# Nanobody substitutions against a Bacteroidota nucleotidyltransferase

The target is a nucleotidyltransferase from a Bacteroidota bacterium, possibly one domain of it, and the binder is a nanobody.

Target sequence: MNKYILNTLLEELPHLRQKFNVEELGIFGSGLNVPLDKANDLDFFIKFKRPVGLKYFELIDYLEKIFNKKVDVITPEGLKSIKNKTIKDNISNSILYVN

Starting binder sequence: EVQLQASGGGLVQAGGSLRLSCAASRSDFDIFRMGWYRQAPGKQRELVASITIDGFTRYPDSVKGRFAISRDNAENTVYLQMNSLKPEDTAVYYCNTRLFRSPDFWGQGTQVTVSS

Folding the sequences together gives this model.
Amino acid sequence: MNKYILNTLLEELPHLRQKFNVEELGIFGSGLNVPLDKANDLDFFIKFKRPVGLKYFELIDYLEKIFNKKVDVITPEGLKSIKNKTIKDNISNSILYVN
Amino acid sequence: EVQLQASGGGLVQAGGSLRLSCAASRSDFDIFRMGWYRQAPGKQRELVASITIDGFTRYPDSVKGRFAISRDNAENTVYLQMNSLKPEDTAVYYCNTRLFRSPDFWGQGTQVTVSS
């Protein structure tokens, strides 16, 4: 359920901002449209306040523990680097922001 | 469909090095994540290395510091540099890719054998 994921992320957001320098957080992809038990992977859009460095790997592990699912993260720079404009636009327009 | 061709496996002495490569057959796909997995006889397939479109890499502790993944976006190719090889690294190595909004695609494996 999208509501469960969003509520959980809202509860975690202060910690994510403080420990992992998260400035913006969103979710997209197939995980939004199915119950969490049915989702294979969760896709996050994350903008960092400053370069996250090695904490990037720790963030992935943390999110995977919370949801017990594989997690992929894309940044604004990664999104911008997508060559296929249709894919880039679909992702950009489908991000559900947590704020 | 994306076809993946893994190569570079072989027989090597302990302490040696190998470089695996995996090329995607289609250059017009935006590949979100590329990775290497391995499977020894009687064991489950395990992650060895992955790299995202942002260039972030991920390694399990068993290979961290010894293996390095890199990608060449122009060639849609991922490489796995394996150094300080141990007999425990003996396995079939598989590459995979994840495109946006699709299941993972897997290549055929390449055998790596490390003799003591």

Nothing here was measured: the structures and the effects on binding alike come from computation. Binder residues are numbered straight along the chain, not by an antibody scheme.

## Trial 1: D54Y

The parent is the starting design, and the single substitution is D54Y in CDR2. Entry D54Y — effect: predicted to be unfavorable for binding. The parent stays as it was.

The model does not settle on a placement for the parent or for the variant, so no contact can be read at position 54 before or after. What is certain is the chemistry of the swap: a small, negatively charged side chain gives way to a large aromatic one. Losing the charge may be what hurts, but that is an inference without a structure behind it.

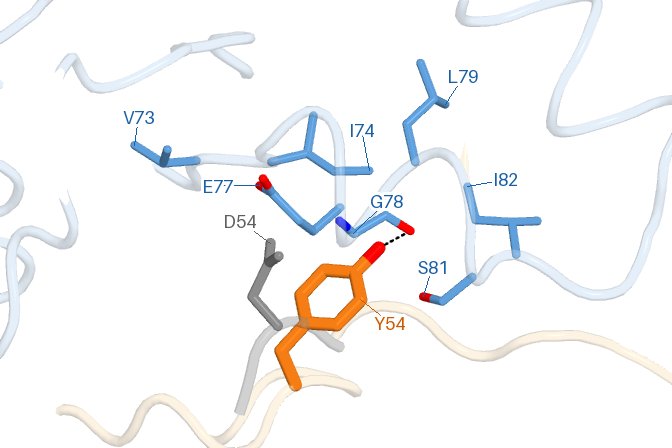
D54Y in close-up, old side chain gray, new one orange and target residues blue, including V73, I74, G78 and I82. The close-ups each come from a single predicted structure, whose polar contacts are dashed; the text goes by what most predictions agree on, which may be fewer bonds.

## Trial 2: D54R, F56W and R101T

Three substitutions go onto the same parent: D54R and F56W in CDR2, and R101T in CDR3. With all three in place, predicted binding falls. None is kept.

The placement is again uncertain on both sides of the change, so the contacts explain nothing. D54R reverses the charge at position 54, F56W enlarges an aromatic ring, and R101T trades a long cation for a short polar side chain. Any of them could be responsible, and the trial cannot say which.

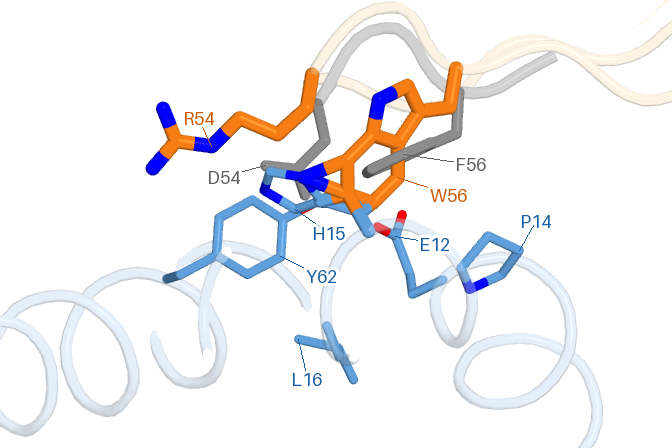
D54R and F56W in close-up, with the old binder laid onto the new pose, near target residues E12, P14, H15, L16 and Y62.

## Trial 3: F56I and R98P

The starting design now takes F56I in CDR2 and R98P in CDR3. The double variant of the binder is predicted to lose affinity, and the parent is unchanged.

No reliable contacts are available for either residue in either form. F56I removes an aromatic ring while staying hydrophobic. R98P removes a positive charge and puts in a proline, which restricts the backbone. Either loss might matter, and the two are not separated here.

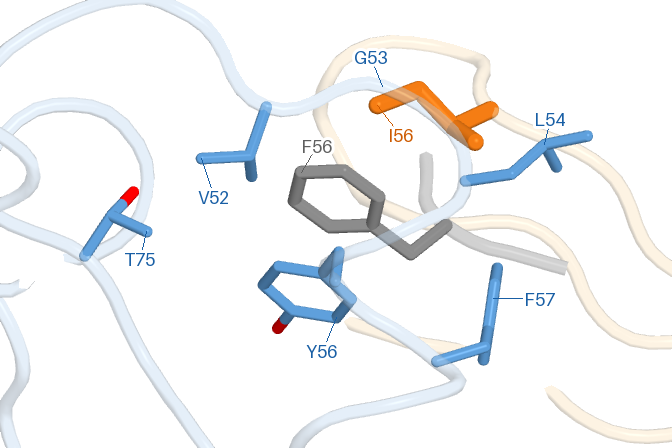
F56I in close-up, with target residues V52, G53, L54, Y56, F57 and T75.

## Trial 4: R33K and F56I

F56I returns, this time beside R33K in CDR1, still on the starting design. Together they may render the binder, relative to the parent, less potent at binding the target, according to the prediction. Neither is carried forward.

R33K keeps the positive charge but changes the group that bears it, while F56I again gives up the aromatic ring. F56I has now been present in two predicted losses, with a different partner each time. That is suggestive, not proof, since it has not been tried alone and the model still offers no dependable pose.

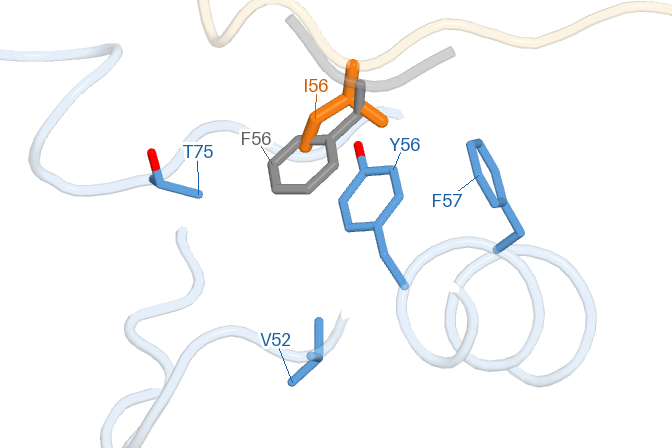
F56I in close-up, with target residues V52, Y56, F57 and T75.

## Trial 5: F32N, I53S and D54L

Three substitutions are made on the starting design: F32N in CDR1, and I53S and D54L in CDR2. Note on this trio: predicted binding goes down. The parent stays.

Two hydrophobic side chains become polar, and one acid becomes hydrophobic. If these loops face a largely apolar patch with a few polar partners, such an inversion of character would be a poor match. With the placement unresolved before and after, this remains a guess, and the blame cannot be divided.

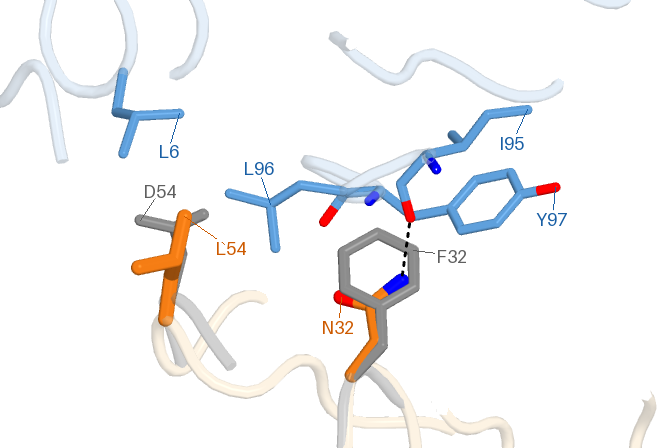
F32N and D54L in close-up, with the old binder laid onto the new pose, near target residues L6, I95, L96 and Y97.

## Trial 6: R58E and Y59Q

Two neighbors in CDR2 change on the starting design: R58E and Y59Q. R58E with Y59Q: no real change in predicted binding. The parent is kept.

The parent's contacts remain unknown, but the variant's can be read. The binder's E58 rests against F57 of the target, and Q59 makes only slight contact with that same residue. Reversing the charge at 58 and removing an aromatic ring at 59 therefore cost nothing overall. Whether each is harmless alone, or one offsets the other, is open.

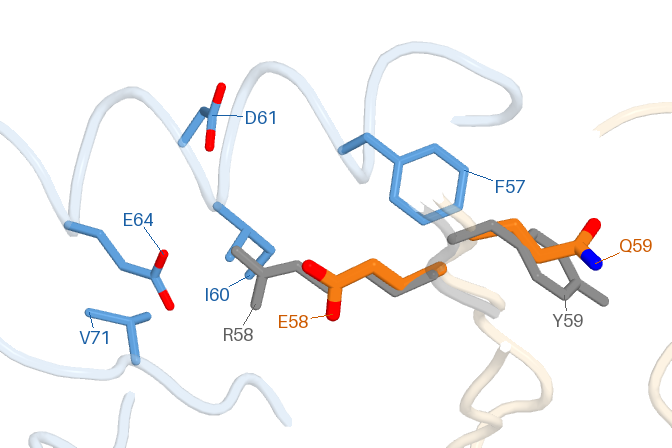
R58E and Y59Q in close-up, with target residues F57, I60, D61, E64 and V71.

## Trial 7: F32I, F56Y and R101L

One substitution falls in each loop: F32I in CDR1, F56Y in CDR2 and R101L in CDR3. Entry F32I, F56Y, R101L — effect: predicted to be favorable for binding. All three are carried forward, and this variant becomes the parent.

The old contacts cannot be read; the new ones can. The binder's Y56 packs against V52, Y56 and F57 of the target, a hydrophobic and aromatic cluster that should suit an aromatic side chain. I32 lies against D72, and L101 only grazes G29. Position 56 has the most extensive of these contacts, but the gain belongs to the trio.

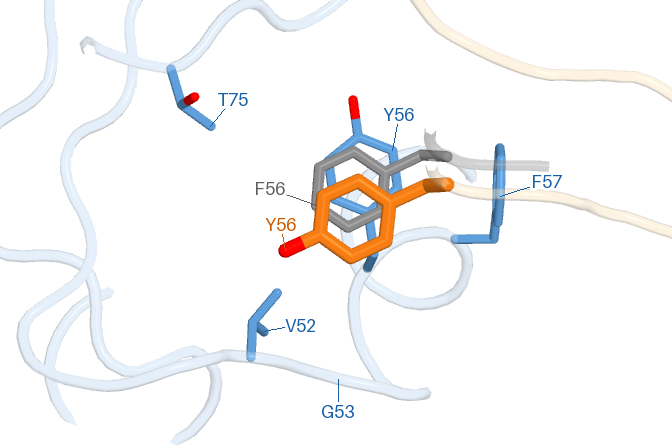
F56Y in close-up, with target residues V52, G53, Y56, F57 and T75.

## Trial 8: F100I

A single CDR3 substitution, F100I, is made on the new parent. With F100I in place, predicted binding rises by a large margin. It is carried forward.

The contacts alone would not suggest this. F100 packs against four target isoleucines, I74, I82, I87 and I91, whereas I100 keeps only I82. Elsewhere, the backbone of the binder's F29 gains a hydrogen bond to K83. One plausible inference is that the smaller side chain relieves crowding and lets the loops sit better, but the contact list does not show this directly.

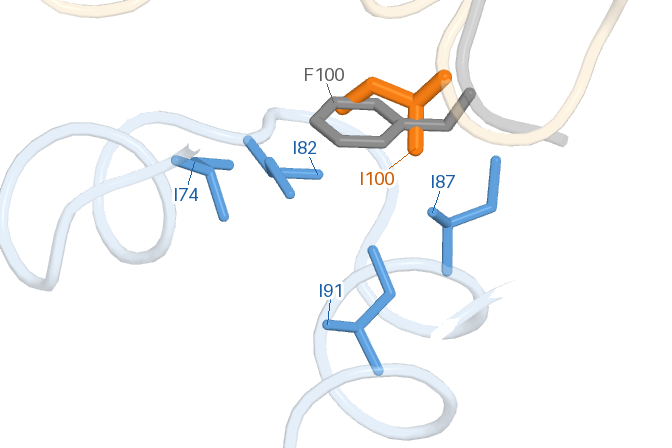
F100I in close-up, with target residues I74, I82, I87 and I91.

## Trial 9: D54Y and Y56M

Two CDR2 substitutions are made together: D54Y and Y56M. The double variant of the binder is predicted to lose a great deal of affinity. The parent stays.

In the parent, the D54 side chain hydrogen-bonds to T75 and to the backbone of T75 and G78, and it also packs on T75. Y56 covers the target's V52, Y56 and F57. In the variant, the model no longer finds a dependable placement for either residue. Tyrosine lacks the acid's charge and methionine lacks the aromatic ring, so both changes could contribute; their shares are unknown.

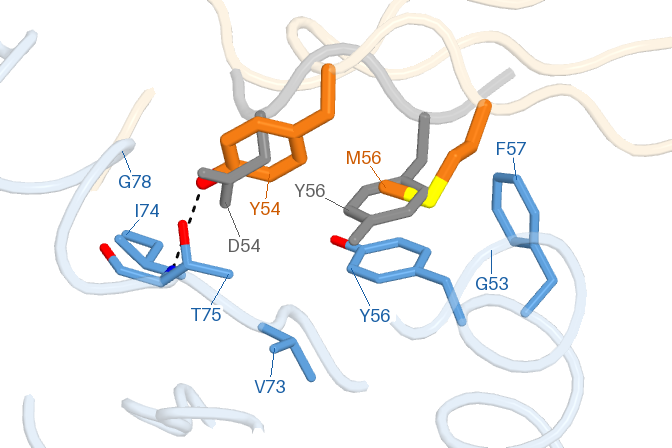
D54Y and Y56M in close-up, with target residues including G53, Y56, F57, T75 and G78.

## Trial 10: Y56F

One atom's worth of change is tested in CDR2: Y56F, which removes the tyrosine hydroxyl. It may render the binder, relative to the parent, about equally potent at binding the target, by prediction. The parent keeps its tyrosine.

Before and after, the side chain packs on the same three target residues, V52, Y56 and F57. The hydroxyl appears to be dispensable, and the ring is the likelier contributor.

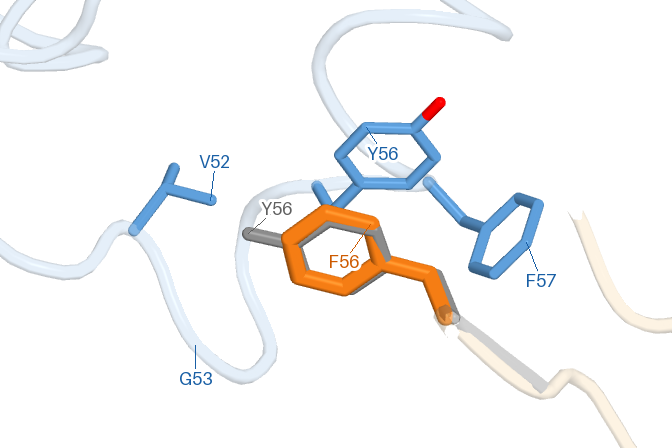
Y56F in close-up, with target residues V52, G53, Y56 and F57.

## Trial 11: R33Q

In CDR1, R33Q replaces a positively charged side chain with a neutral polar one. Note on R33Q: predicted binding goes down, and by a lot. The parent is retained.

R33 forms a salt bridge with D72 of the target, although it also sits near the like-charged K70. Q33 holds no lasting contact. Nearby, I53 trades I74 and G78 for S81, R98 packs on K70, and I100 adds I87. These shifts do not make up the loss. The simplest inference is that the charge pairing with D72 is worth far more than the closeness to K70 costs.

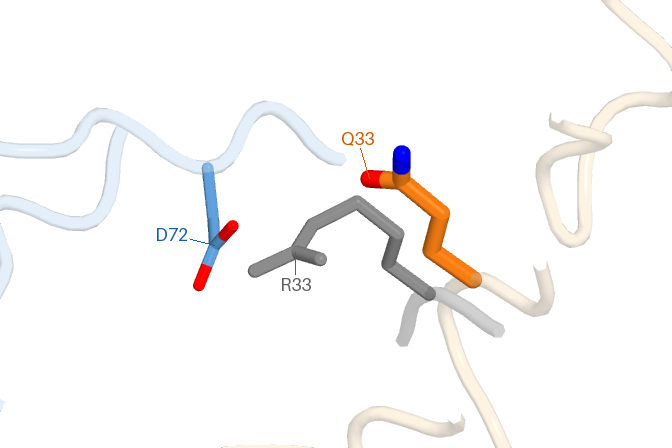
R33Q in close-up, with target residue D72.

## Trial 12: F29L and I32M

Two CDR1 substitutions are made: F29L and I32M. F29L with I32M: a better binder, by prediction. Both are carried forward, and the parent is updated.

At position 29, the backbone hydrogen bond to K83 is present before and after. At position 32, isoleucine touches only D72, while the longer methionine packs on F28, D72 and I74. That wider hydrophobic reach is a reasonable explanation, though F29L came along and may share the credit.

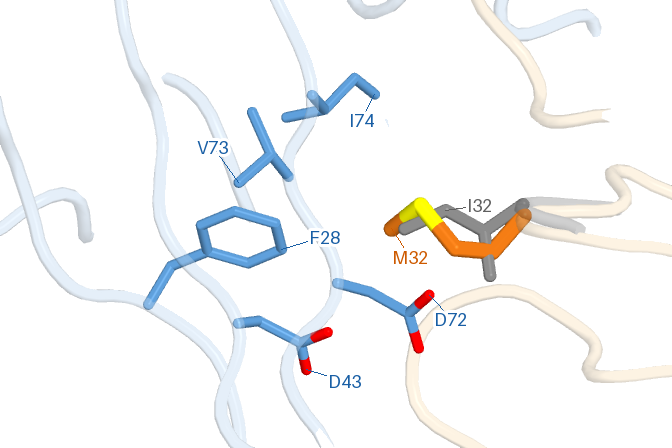
I32M in close-up, with target residues F28, D43, D72, V73 and I74.

## Trial 13: Y56F

Y56F is tried again in CDR2, now on the updated parent. Entry Y56F — effect: predicted to be neutral for binding. The tyrosine stays.

The ring packs on the target's V52, Y56 and F57 with or without its hydroxyl. The altered CDR1 has not made that hydroxyl matter.

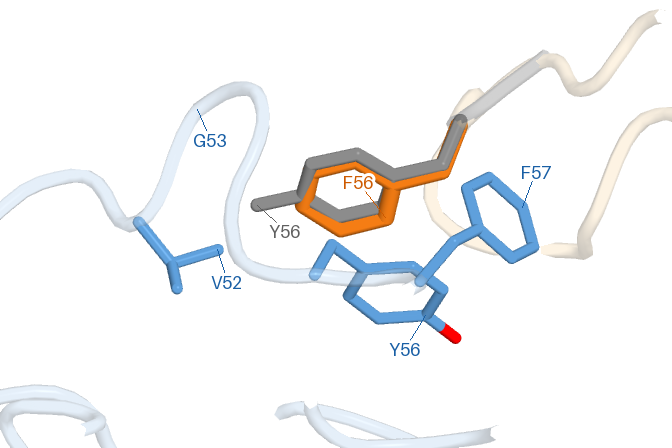
Y56F in close-up on the updated parent, with target residues V52, G53, Y56 and F57.

## Trial 14: D30T and I100L

The pair is D30T in CDR1 and I100L in CDR3. With both in place, predicted binding falls steeply. Neither is kept.

The D30 side chain hydrogen-bonds to the backbone of K83 and N84 and packs on I82 and K83; T30 keeps only I82. Position 100 shifts from I82 to I91. The backbone hydrogen bonds from S27 and L29 to K83 also vanish. New hydrogen bonds, from R33 to the backbone of V71 and from D54 to the target's Y56, do not compensate. Losing the acid at 30 is a likely factor, but I100L is not ruled out.

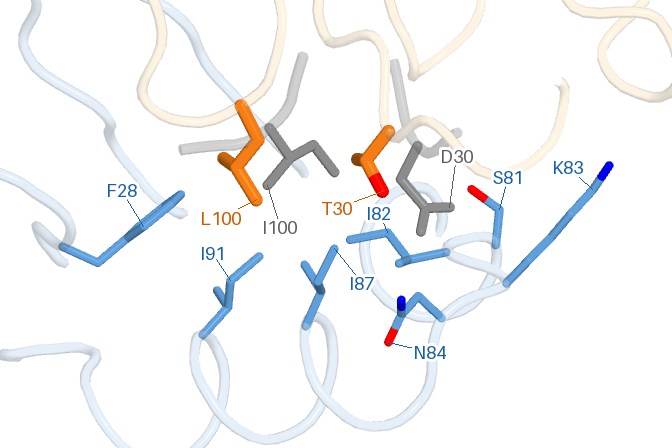
D30T and I100L in close-up, with target residues including I82, K83, N84, I87 and I91.

## Trial 15: Y56F and R58I

Two CDR2 substitutions are combined: Y56F and R58I. The double variant of the binder is predicted to keep its affinity, more or less. The parent remains.

R58 packs on F57 and forms a salt bridge with D61. I58 gives up that bridge and packs on Y56, F57 and I60 instead. F56 now touches F48, V52, Y56 and T75. Hydrophobic contact may be paying for the lost charge pair, even though L29 loses its backbone hydrogen bond to K83.

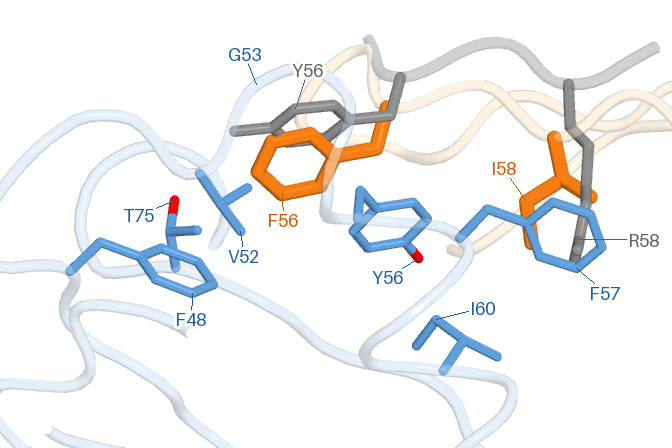
Y56F and R58I in close-up, with target residues including F48, V52, Y56, F57 and I60.

## Trial 16: D30S and R33H

Two CDR1 substitutions are made together: D30S and R33H. They may render the binder, relative to the parent, far less potent at binding the target, by prediction. The parent stands.

In the parent, D30 holds the backbone of K83 and N84, and R33 forms salt bridges with D41 and D72. With serine and histidine there, the model loses a dependable placement for both. Serine has no charge, and histidine is a shorter and weaker base than arginine. The pair cannot be split, though R33Q alone was also costly.

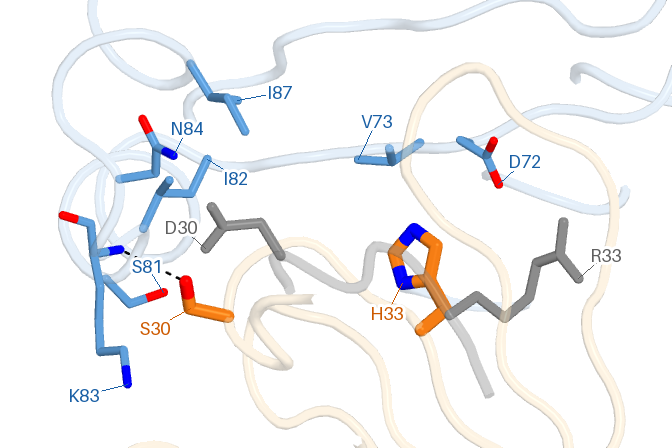
D30S and R33H in close-up, with target residues including D72, I82, K83 and N84.

## The best design

The best design overall is the parent set by F29L and I32M. It differs from the start by F29L, F32M, F56Y, F100I and R101L, and its predicted binding is far better.

Final binder sequence: EVQLQASGGGLVQAGGSLRLSCAASRSDLDIMRMGWYRQAPGKQRELVASITIDGYTRYPDSVKGRFAISRDNAENTVYLQMNSLKPEDTAVYYCNTRLILSPDFWGQGTQVTVSS

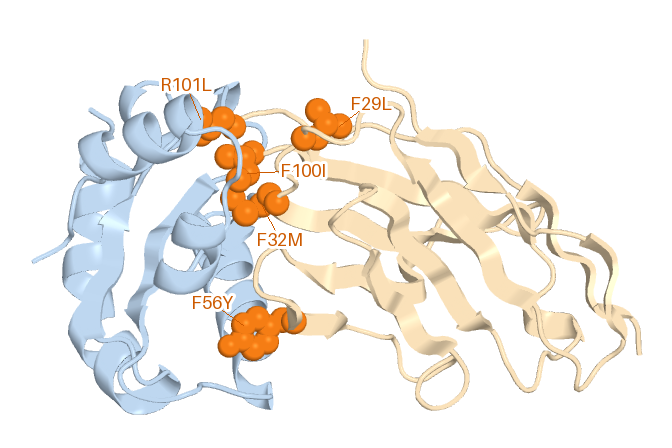
The whole final complex, target pale blue and binder pale orange, with the side chains that differ from the start as orange spheres.

## What this target wants from a binder

The predictions favor a binder that pairs well-placed charges with hydrophobic contact. Arginine at 33 has the clearest support: it faces the target's D41 and D72, and its replacement by glutamine alone is heavily penalized. An acid at 30, reaching the backbone of K83 and N84, and another at 54, reaching T75 and G78, also look important. The evidence at 30 comes only from pairs of substitutions, and that for D54Y alone comes from a start without a dependable pose.

Position 56 wants an aromatic ring against the target's V52, Y56 and F57. Tyrosine and phenylalanine serve equally; isoleucine, methionine and tryptophan appear only in losing combinations. Position 32 suits a flexible hydrophobic side chain such as methionine, near F28 and I74. At 100, isoleucine is strongly preferred to phenylalanine, while leucine remains unresolved.

Position 58 is forgiving: glutamate and isoleucine both appear in neutral pairs. R98, which forms salt bridges with D41, D43 and D72, and D104, which forms one with K70, are worth keeping on chemical grounds, but neither has been tested alone. What to avoid, above all, is neutralizing R33; removing the acids at 30 and 54 or the ring at 56 also looks risky.